Biochemist: A lone tryptophan sits among the strand residues of this site on thioredoxin from Actinomycetes, with helices and loops supplying the rest of the surface.

The target sequence is: MATTDLTTETFEQTLKDNDIVLVDWWASWCGPCRMFAPIFEQVSESNEDIVFGKVDTEAEVQLASAAQITSIPTLMAFREGIMVFRESGALPAQALEQLIEQIRGLDMDDVRRQVEEAQAESEAGAAAADSGAGGSSQAG

Our starting minibinder, 81 residues long, is: SKEEANKKREELFKKFQKLVKAGEKDFTKEVEKKFLELHKEMEEVFKNLEPSSDEYALMALLYEVNLFYYIKFKIKRKKKQ

Predicted starting complex, target first:
């Protein structure tokens, strides 16, 4: 009810179906992960509109690799399918709740604009001025 | 194929790791350009993957991680100006 196990088969659809998704990347041999798990579950009970997902990095090796998990626990947050937070380490409940408030307060119009600008700069459309006619006119 | 998709994803993963380390040191315009080139390579891989496949899901996650670091580095550089 409060938390959900995520796998390679369910991960992407979960991100697409839900506005805010938090992900706890863990393993059974990890002491700090075991300390964070009850905190993650506790906070999930007061944030039922958010998916609190857990990924067992021992069971989901390819998913953890794709996510660049290099230490555990790692907490990620996605909003509208966009990753907006990533940090290693366990958090106490108060810090996790403060993080959730920050995520809820994100200017998602600005976030989407940054993504769109990055895509435009890298694409063939951005390369249309490849003839070197680029203005380096910063000092106007 | 699944084998080709996984091999390509691992190749892009290694490029991404190097770029994140470089960007953490100094997010120069050269590093920024390489991030954007990598982003474009990832988009081309998506076009050849079935949306319901595991390979698509794995690539989608790597793509989101790439975007996260790019945006983080862009914002950080703008705030320092």

What kind of evidence do we have?

Structural biologist: Every structure and every effect on binding here is a computer prediction, with nothing measured at the bench.

Biochemist: Then take the start as the current lead. What happens on changing the binder's valine 65 to serine?

Structural biologist: Val65, on helix 3, rests against the target's Ala67, Gln68 and Met83. The change is computed to be strongly unfavorable. Serine only grazes target Ala66, Ala67, Met83 and Arg86, so a small polar group probably leaves this largely nonpolar spot underfilled.

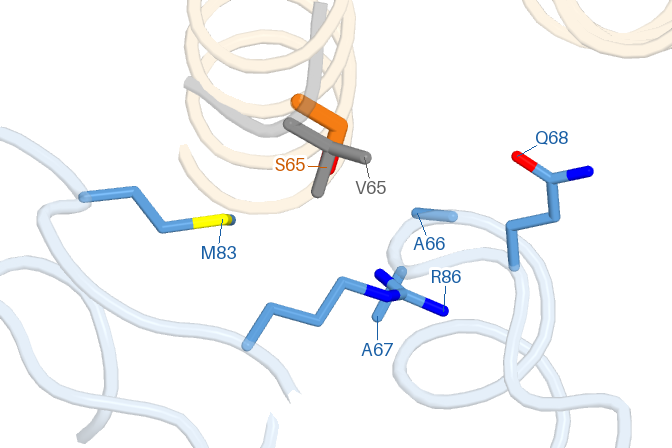
Valine 65 to serine, with the old side chain gray, the new one orange, and target Ala66, Ala67, Gln68, Met83 and Arg86 blue. Here and below, any dashes link polar atoms that lie close in one sampled model; the text follows the consensus of the predictions, so the two can differ.

Biochemist: What about glutamine 17 to isoleucine?

Structural biologist: Gln17, on the binder's helix 1, just brushes target Gln68. This design is less likely to bind than the current lead, by the model. Isoleucine does settle against Gln68, and some packing appears elsewhere, but binder Leu61 loses target Phe78. That shift may cost more than the added contacts return.

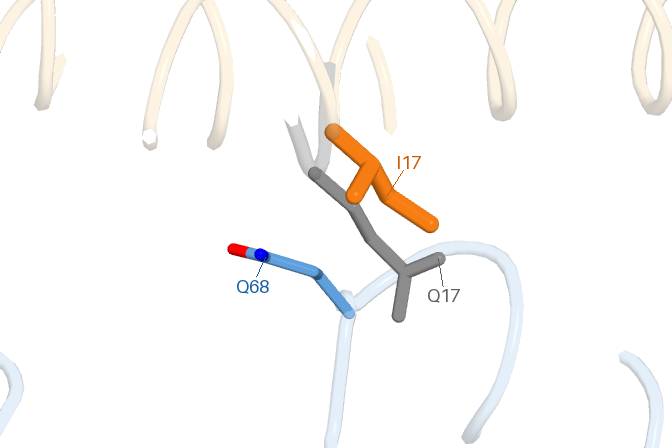
Glutamine 17 to isoleucine, beside target Gln68.

Biochemist: And alanine 60 to leucine?

Structural biologist: Binder Ala60, on helix 3, lies at the edge of contact with target Glu12. The predicted effect is strongly negative. Leucine presses on Glu12, while binder Leu67 gains target Val115 and binder Leu61 loses target Phe78. Perhaps the extra bulk nudges the helix out of its seat.

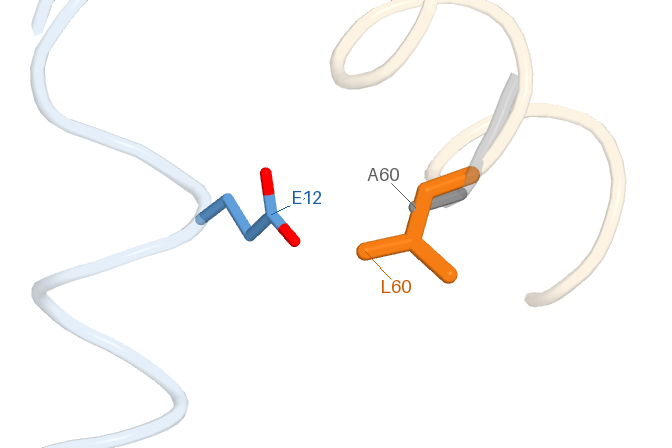
Alanine 60 to leucine, beside target Glu12.

Biochemist: How does lysine 74 to glycine fare?

Structural biologist: Lys74, farther along helix 3, makes only glancing contact with target Glu121. The change is computed to be unfavorable. Glycine keeps no lasting contact. It removes a positive charge near an acidic residue and tends to loosen helices, and either could matter.

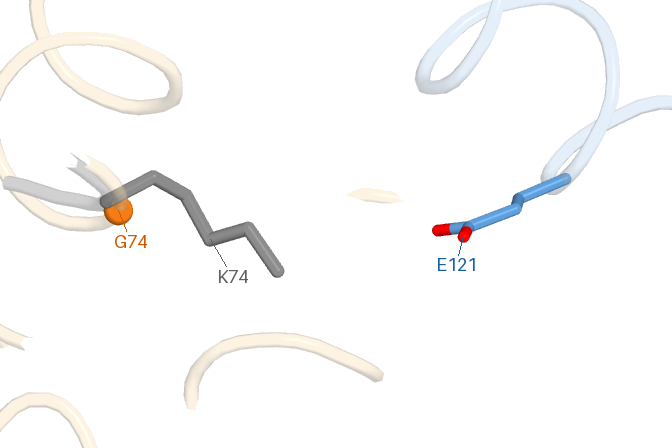
Lysine 74 to glycine, with target Glu121.

Biochemist: Suppose we change leucine 61 to tryptophan.

Structural biologist: Binder Leu61 reaches from helix 3 into a hydrophobic pocket made of the target's Phe11, Leu63, Ala66, Ala67, Phe78 and the tryptophan you mention, Trp25. By the model, this design is far less likely to bind. It has no reliable placement on the target, so there are no new contacts to describe. The double ring is probably too large for the pocket.

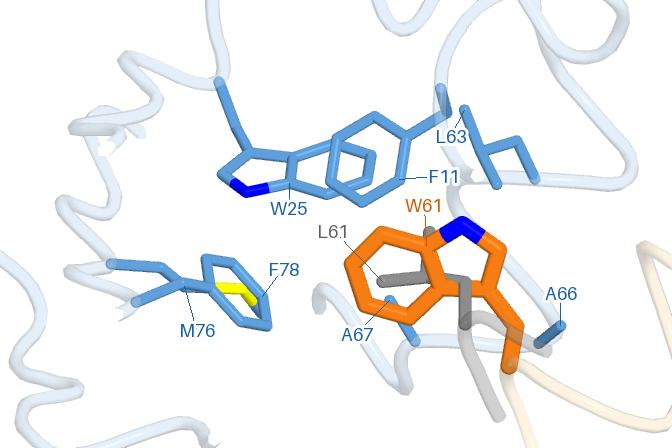
Leucine 61 to tryptophan, among target residues including Phe11, Trp25 and Phe78.

Biochemist: What of valine 65 to tyrosine?

Structural biologist: This again replaces the valine lying against target Ala67, Gln68 and Met83. The predicted effect is negative, and large. The model cannot settle on a bound arrangement. Taken with serine, that suggests the position needs a compact nonpolar side chain.

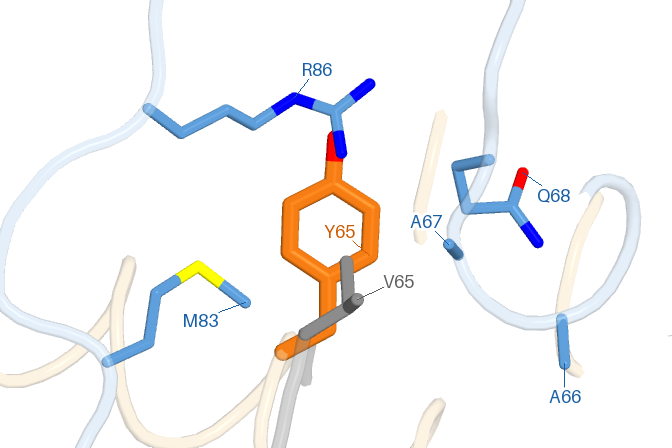
Valine 65 to tyrosine, near target Ala67, Gln68 and Met83.

Biochemist: And leucine 61 to isoleucine?

Structural biologist: The leucine touches the target pocket all around, including Trp25 and Leu63. The swap is computed to be unfavorable. Isoleucine keeps target Phe11, Ala66, Ala67 and Phe78 but loses Trp25 and Leu63. It has the same volume but branches closer to the backbone, so shape seems to count as well as hydrophobicity.

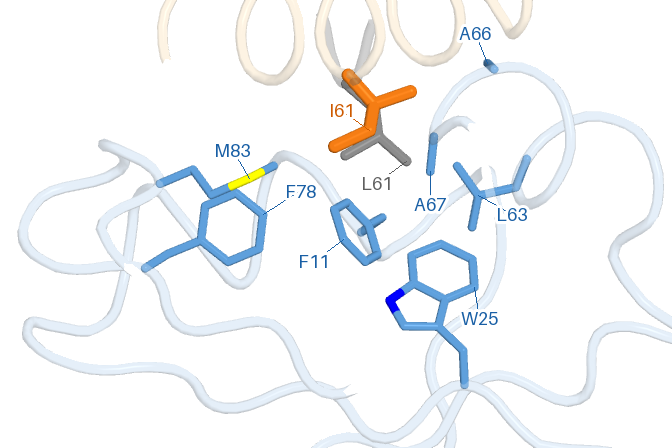
Leucine 61 to isoleucine, among target residues including Trp25, Leu63 and Phe78.

Biochemist: How about leucine 61 to phenylalanine?

Structural biologist: We begin from the same leucine, nestled among target Phe11, Trp25 and Phe78. Binding becomes much less likely, by the model, and no dependable pose emerges. With both aromatic replacements and isoleucine falling short, the pocket appears closely matched to leucine. The start remains the current lead.

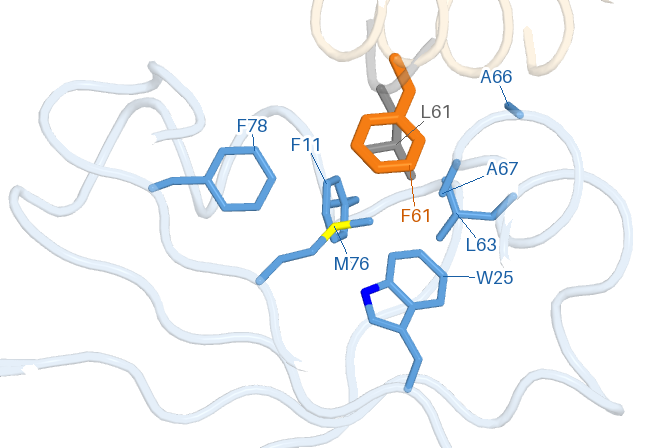
Leucine 61 to phenylalanine, with target Phe11, Trp25, Met76 and Phe78.

Biochemist: What does phenylalanine 16 to leucine do?

Structural biologist: Binder Phe16, on helix 1, leans on Gln68 in a target loop. The predicted effect is positive, and this design becomes the current lead. Leucine keeps that contact, and the backbone of binder Phe13 gains a hydrogen bond to Gln68. A smaller nonpolar side chain may let the helix sit more comfortably against the loop.

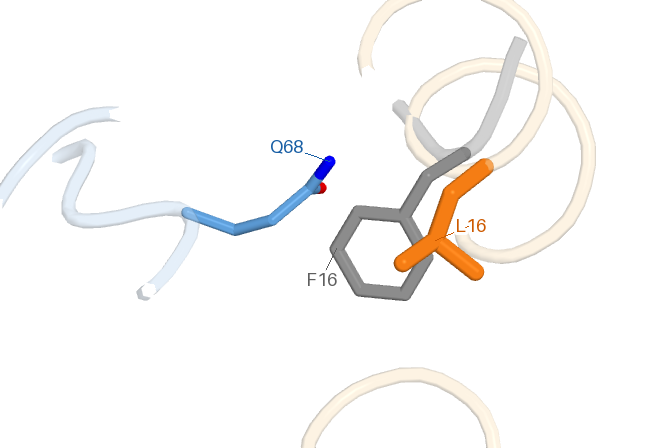
Phenylalanine 16 to leucine, beside target Gln68.

Biochemist: With Leu16 carried forward in the binder, what about glutamate 44 to methionine?

Structural biologist: Glu44, on helix 2, has no persistent contact with the target. The change is computed to be roughly neutral and is not kept. Methionine finds no partner either, which probably explains the indifference. Elsewhere, binder Asp54 gains packing with target Glu9, and binder Tyr56 loses target Glu12.

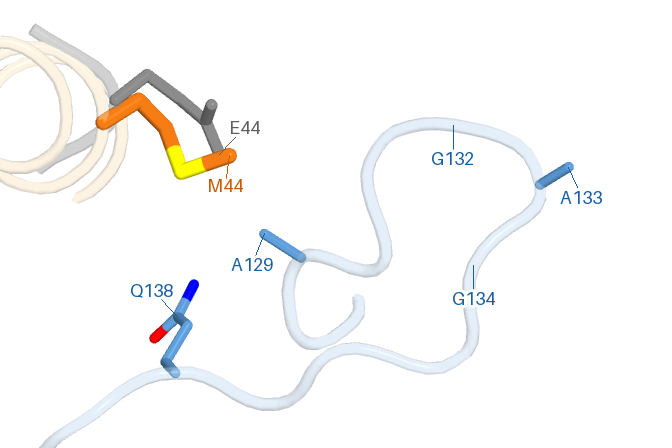
Glutamate 44 to methionine, with target Ala129, Ala133 and Gln138.

Biochemist: And leucine 16 to arginine?

Structural biologist: That leucine lies against target Gln68. The design is less likely to bind, by the model, so leucine stays. Arginine keeps the packing and hydrogen-bonds to target Gln68 and the backbone of Ala66, while binder Glu64 bonds to the backbone of target Met83. However, Gln68 loses its bond to binder Phe13 and its contact with binder Val65. Like phenylalanine, arginine may be too bulky to let its neighbors fit well.

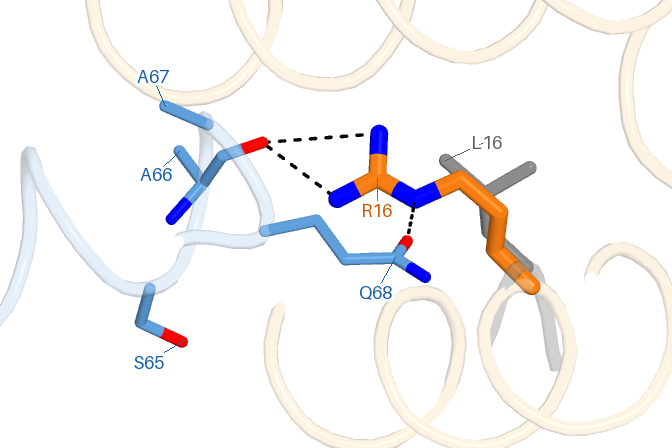
Leucine 16 to arginine, near target Ser65, Ala66, Ala67 and Gln68.

Biochemist: What happens with aspartate 54 to tyrosine?

Structural biologist: Binder Asp54, on helix 3, touches target Thr8 and sits near the like charge of target Glu9. The predicted effect is negative. Tyrosine lies against both and removes the charge pairing, but binder Leu58 loses target Ala66. The ring may disturb nearby packing enough to outweigh any electrostatic relief.

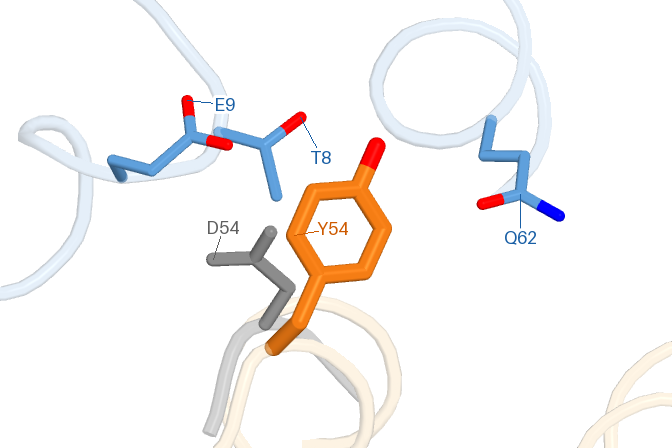
Aspartate 54 to tyrosine, near target Thr8, Glu9 and Gln62.

Biochemist: How about phenylalanine 68 to valine?

Structural biologist: The binder's Phe68, on helix 3, spreads across a target strand at Met83, Val84, Phe85 and Arg86. This change is computed to be highly unfavorable. The binder's position becomes uncertain, presumably because valine is too short to cover the surface the ring spans.

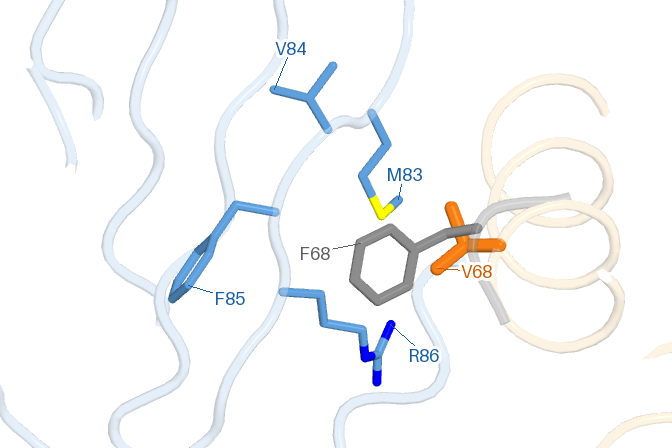
Phenylalanine 68 to valine, with target Met83, Val84, Phe85 and Arg86.

Biochemist: And histidine 39 to methionine?

Structural biologist: Binder His39, on helix 2, contacts target Ser122. By the model, the new design is more likely to bind, and it takes over as the current lead. Methionine extends along a target helix over Ala118, Gln119 and Ser122. Binder Glu64 also gains a hydrogen bond to the backbone of target Met83, though binder Tyr56 loses target Glu12. A flexible nonpolar chain probably follows this helical surface better than a rigid polar ring.

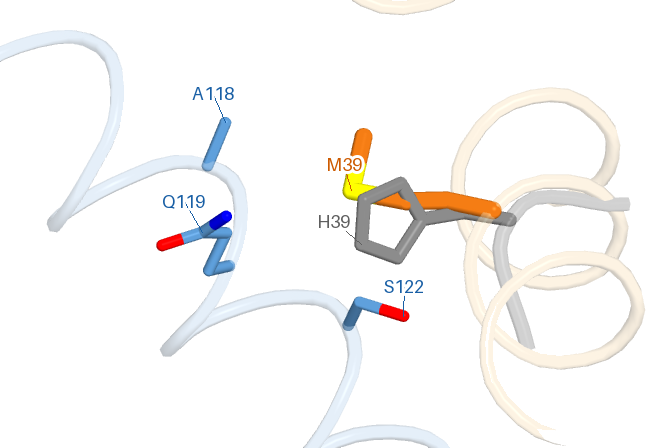
Histidine 39 to methionine, with target Ala118, Gln119 and Ser122.

Biochemist: What about asparagine 6 to tyrosine?

Structural biologist: Asn6, early in the binder's helix 1, scarcely reaches target Gln62. The predicted effect is negligible, and asparagine stays. Tyrosine is just as marginal a partner, although binder Arg9 gains a hydrogen bond to Gln62. The position seems too peripheral to matter much.

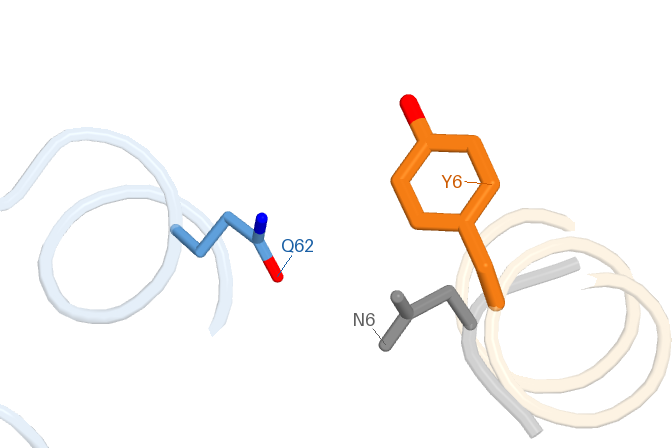
Asparagine 6 to tyrosine, near target Gln62.

Biochemist: How does phenylalanine 13 to glutamate fare?

Structural biologist: Binder Phe13, on helix 1, rests on target Ser65 and Gln68, with its backbone bonded to Gln68. The change is computed to be favorable and joins the current lead. Glutamate keeps that bond, lies against target Ser65 and Ala66, and hydrogen-bonds to Ser65 and the Ala66 backbone. Binder Leu62 also meets Gln68. This polar rim apparently suits a hydrogen-bonding side chain better than a hydrophobic ring.

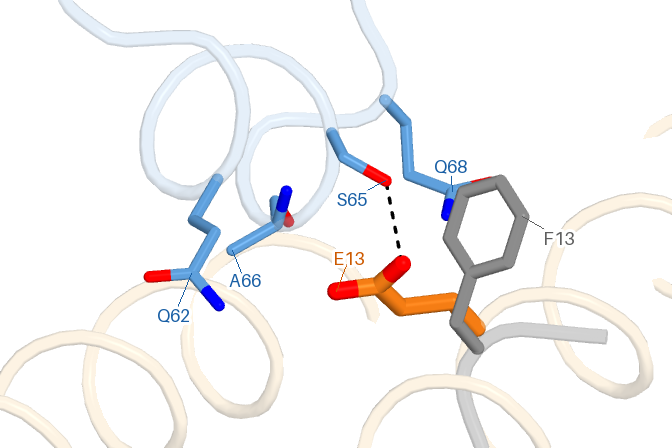
Phenylalanine 13 to glutamate, near target Gln62, Ser65, Ala66 and Gln68.

Biochemist: And isoleucine 75 to lysine?

Structural biologist: Binder Ile75, on helix 3, only skims target Gln114. The design is about as likely to bind as the current lead, by the model, so the change is dropped. Lysine skims the same residue, suggesting that neither side chain contributes much.

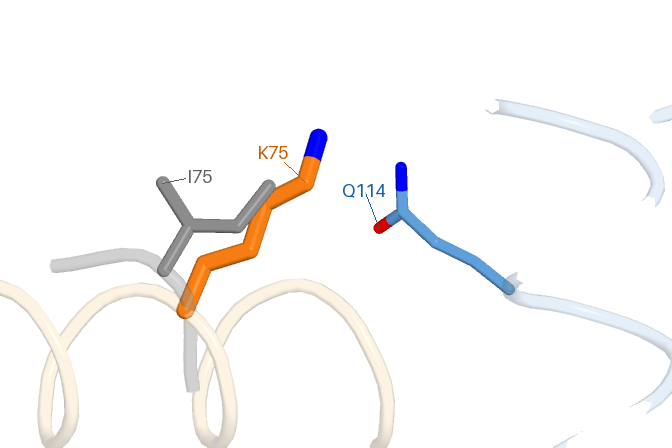
Isoleucine 75 to lysine, near target Gln114.

Biochemist: What does tyrosine 70 to lysine do?

Structural biologist: Binder Tyr70, on helix 3, sits against target Ala118 and hydrogen-bonds to target Glu121. The predicted effect is about neutral, and tyrosine stays. Lysine bonds to the Ala118 backbone, and binder Ile71 picks up contact with Ala118. Meanwhile, binder Met39 loses target Ala118 and Ser122, and the backbone of binder Leu36 loses its bond to Ser122. The gains and losses plausibly cancel.

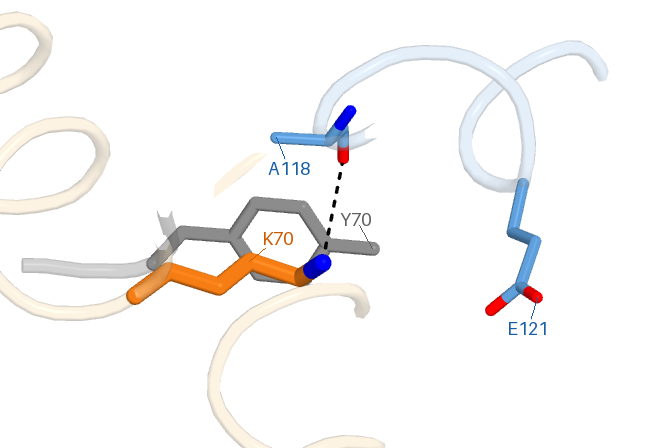
Tyrosine 70 to lysine, with target Ala118 and Glu121.

Biochemist: Which design comes out best overall?

Structural biologist: The one combining phenylalanine 16 to leucine, histidine 39 to methionine and phenylalanine 13 to glutamate. By the model, it is far more likely to bind than the start, and its interface is predicted with confidence.

Its sequence is: SKEEANKKREELEKKLQKLVKAGEKDFTKEVEKKFLELMKEMEEVFKNLEPSSDEYALMALLYEVNLFYYIKFKIKRKKKQ

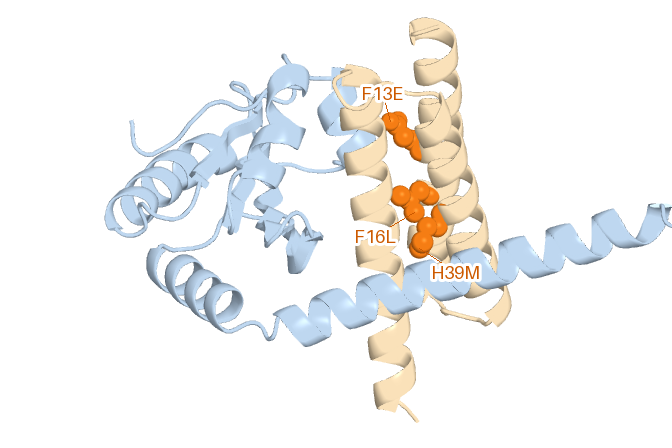
The whole final complex, with the target pale blue, the binder pale orange, and side chains that differ from the start as orange spheres.

Biochemist: So what does this target want from a binder?

Structural biologist: The predictions favor a closely fitted hydrophobic core on the binder's helix 3. That means Leu61 in the pocket around target Trp25, a compact nonpolar Val65 beside target Ala67 and Gln68, and the broad ring of Phe68 across the target strand from Met83 to Arg86.

Around that core, they favor a hydrogen-bonding glutamate at binder position 13, facing target Ser65 and Ala66, and a moderately sized leucine at 16, facing target Gln68. Along the target helix bearing Ala118 and Ser122, they prefer a flexible methionine at binder position 39 and retaining binder Lys74, which forms a salt bridge with target Glu121 in the final model. Binder positions 6, 44, 70 and 75 tolerate the replacements considered.

They argue against enlarging or reshaping binder Leu61, putting serine or tyrosine at 65, shrinking Phe68, or introducing glycine at 74. They also disfavor isoleucine at 17 and added bulk at 16, 54 or 60, where new local contacts come with lost packing nearby.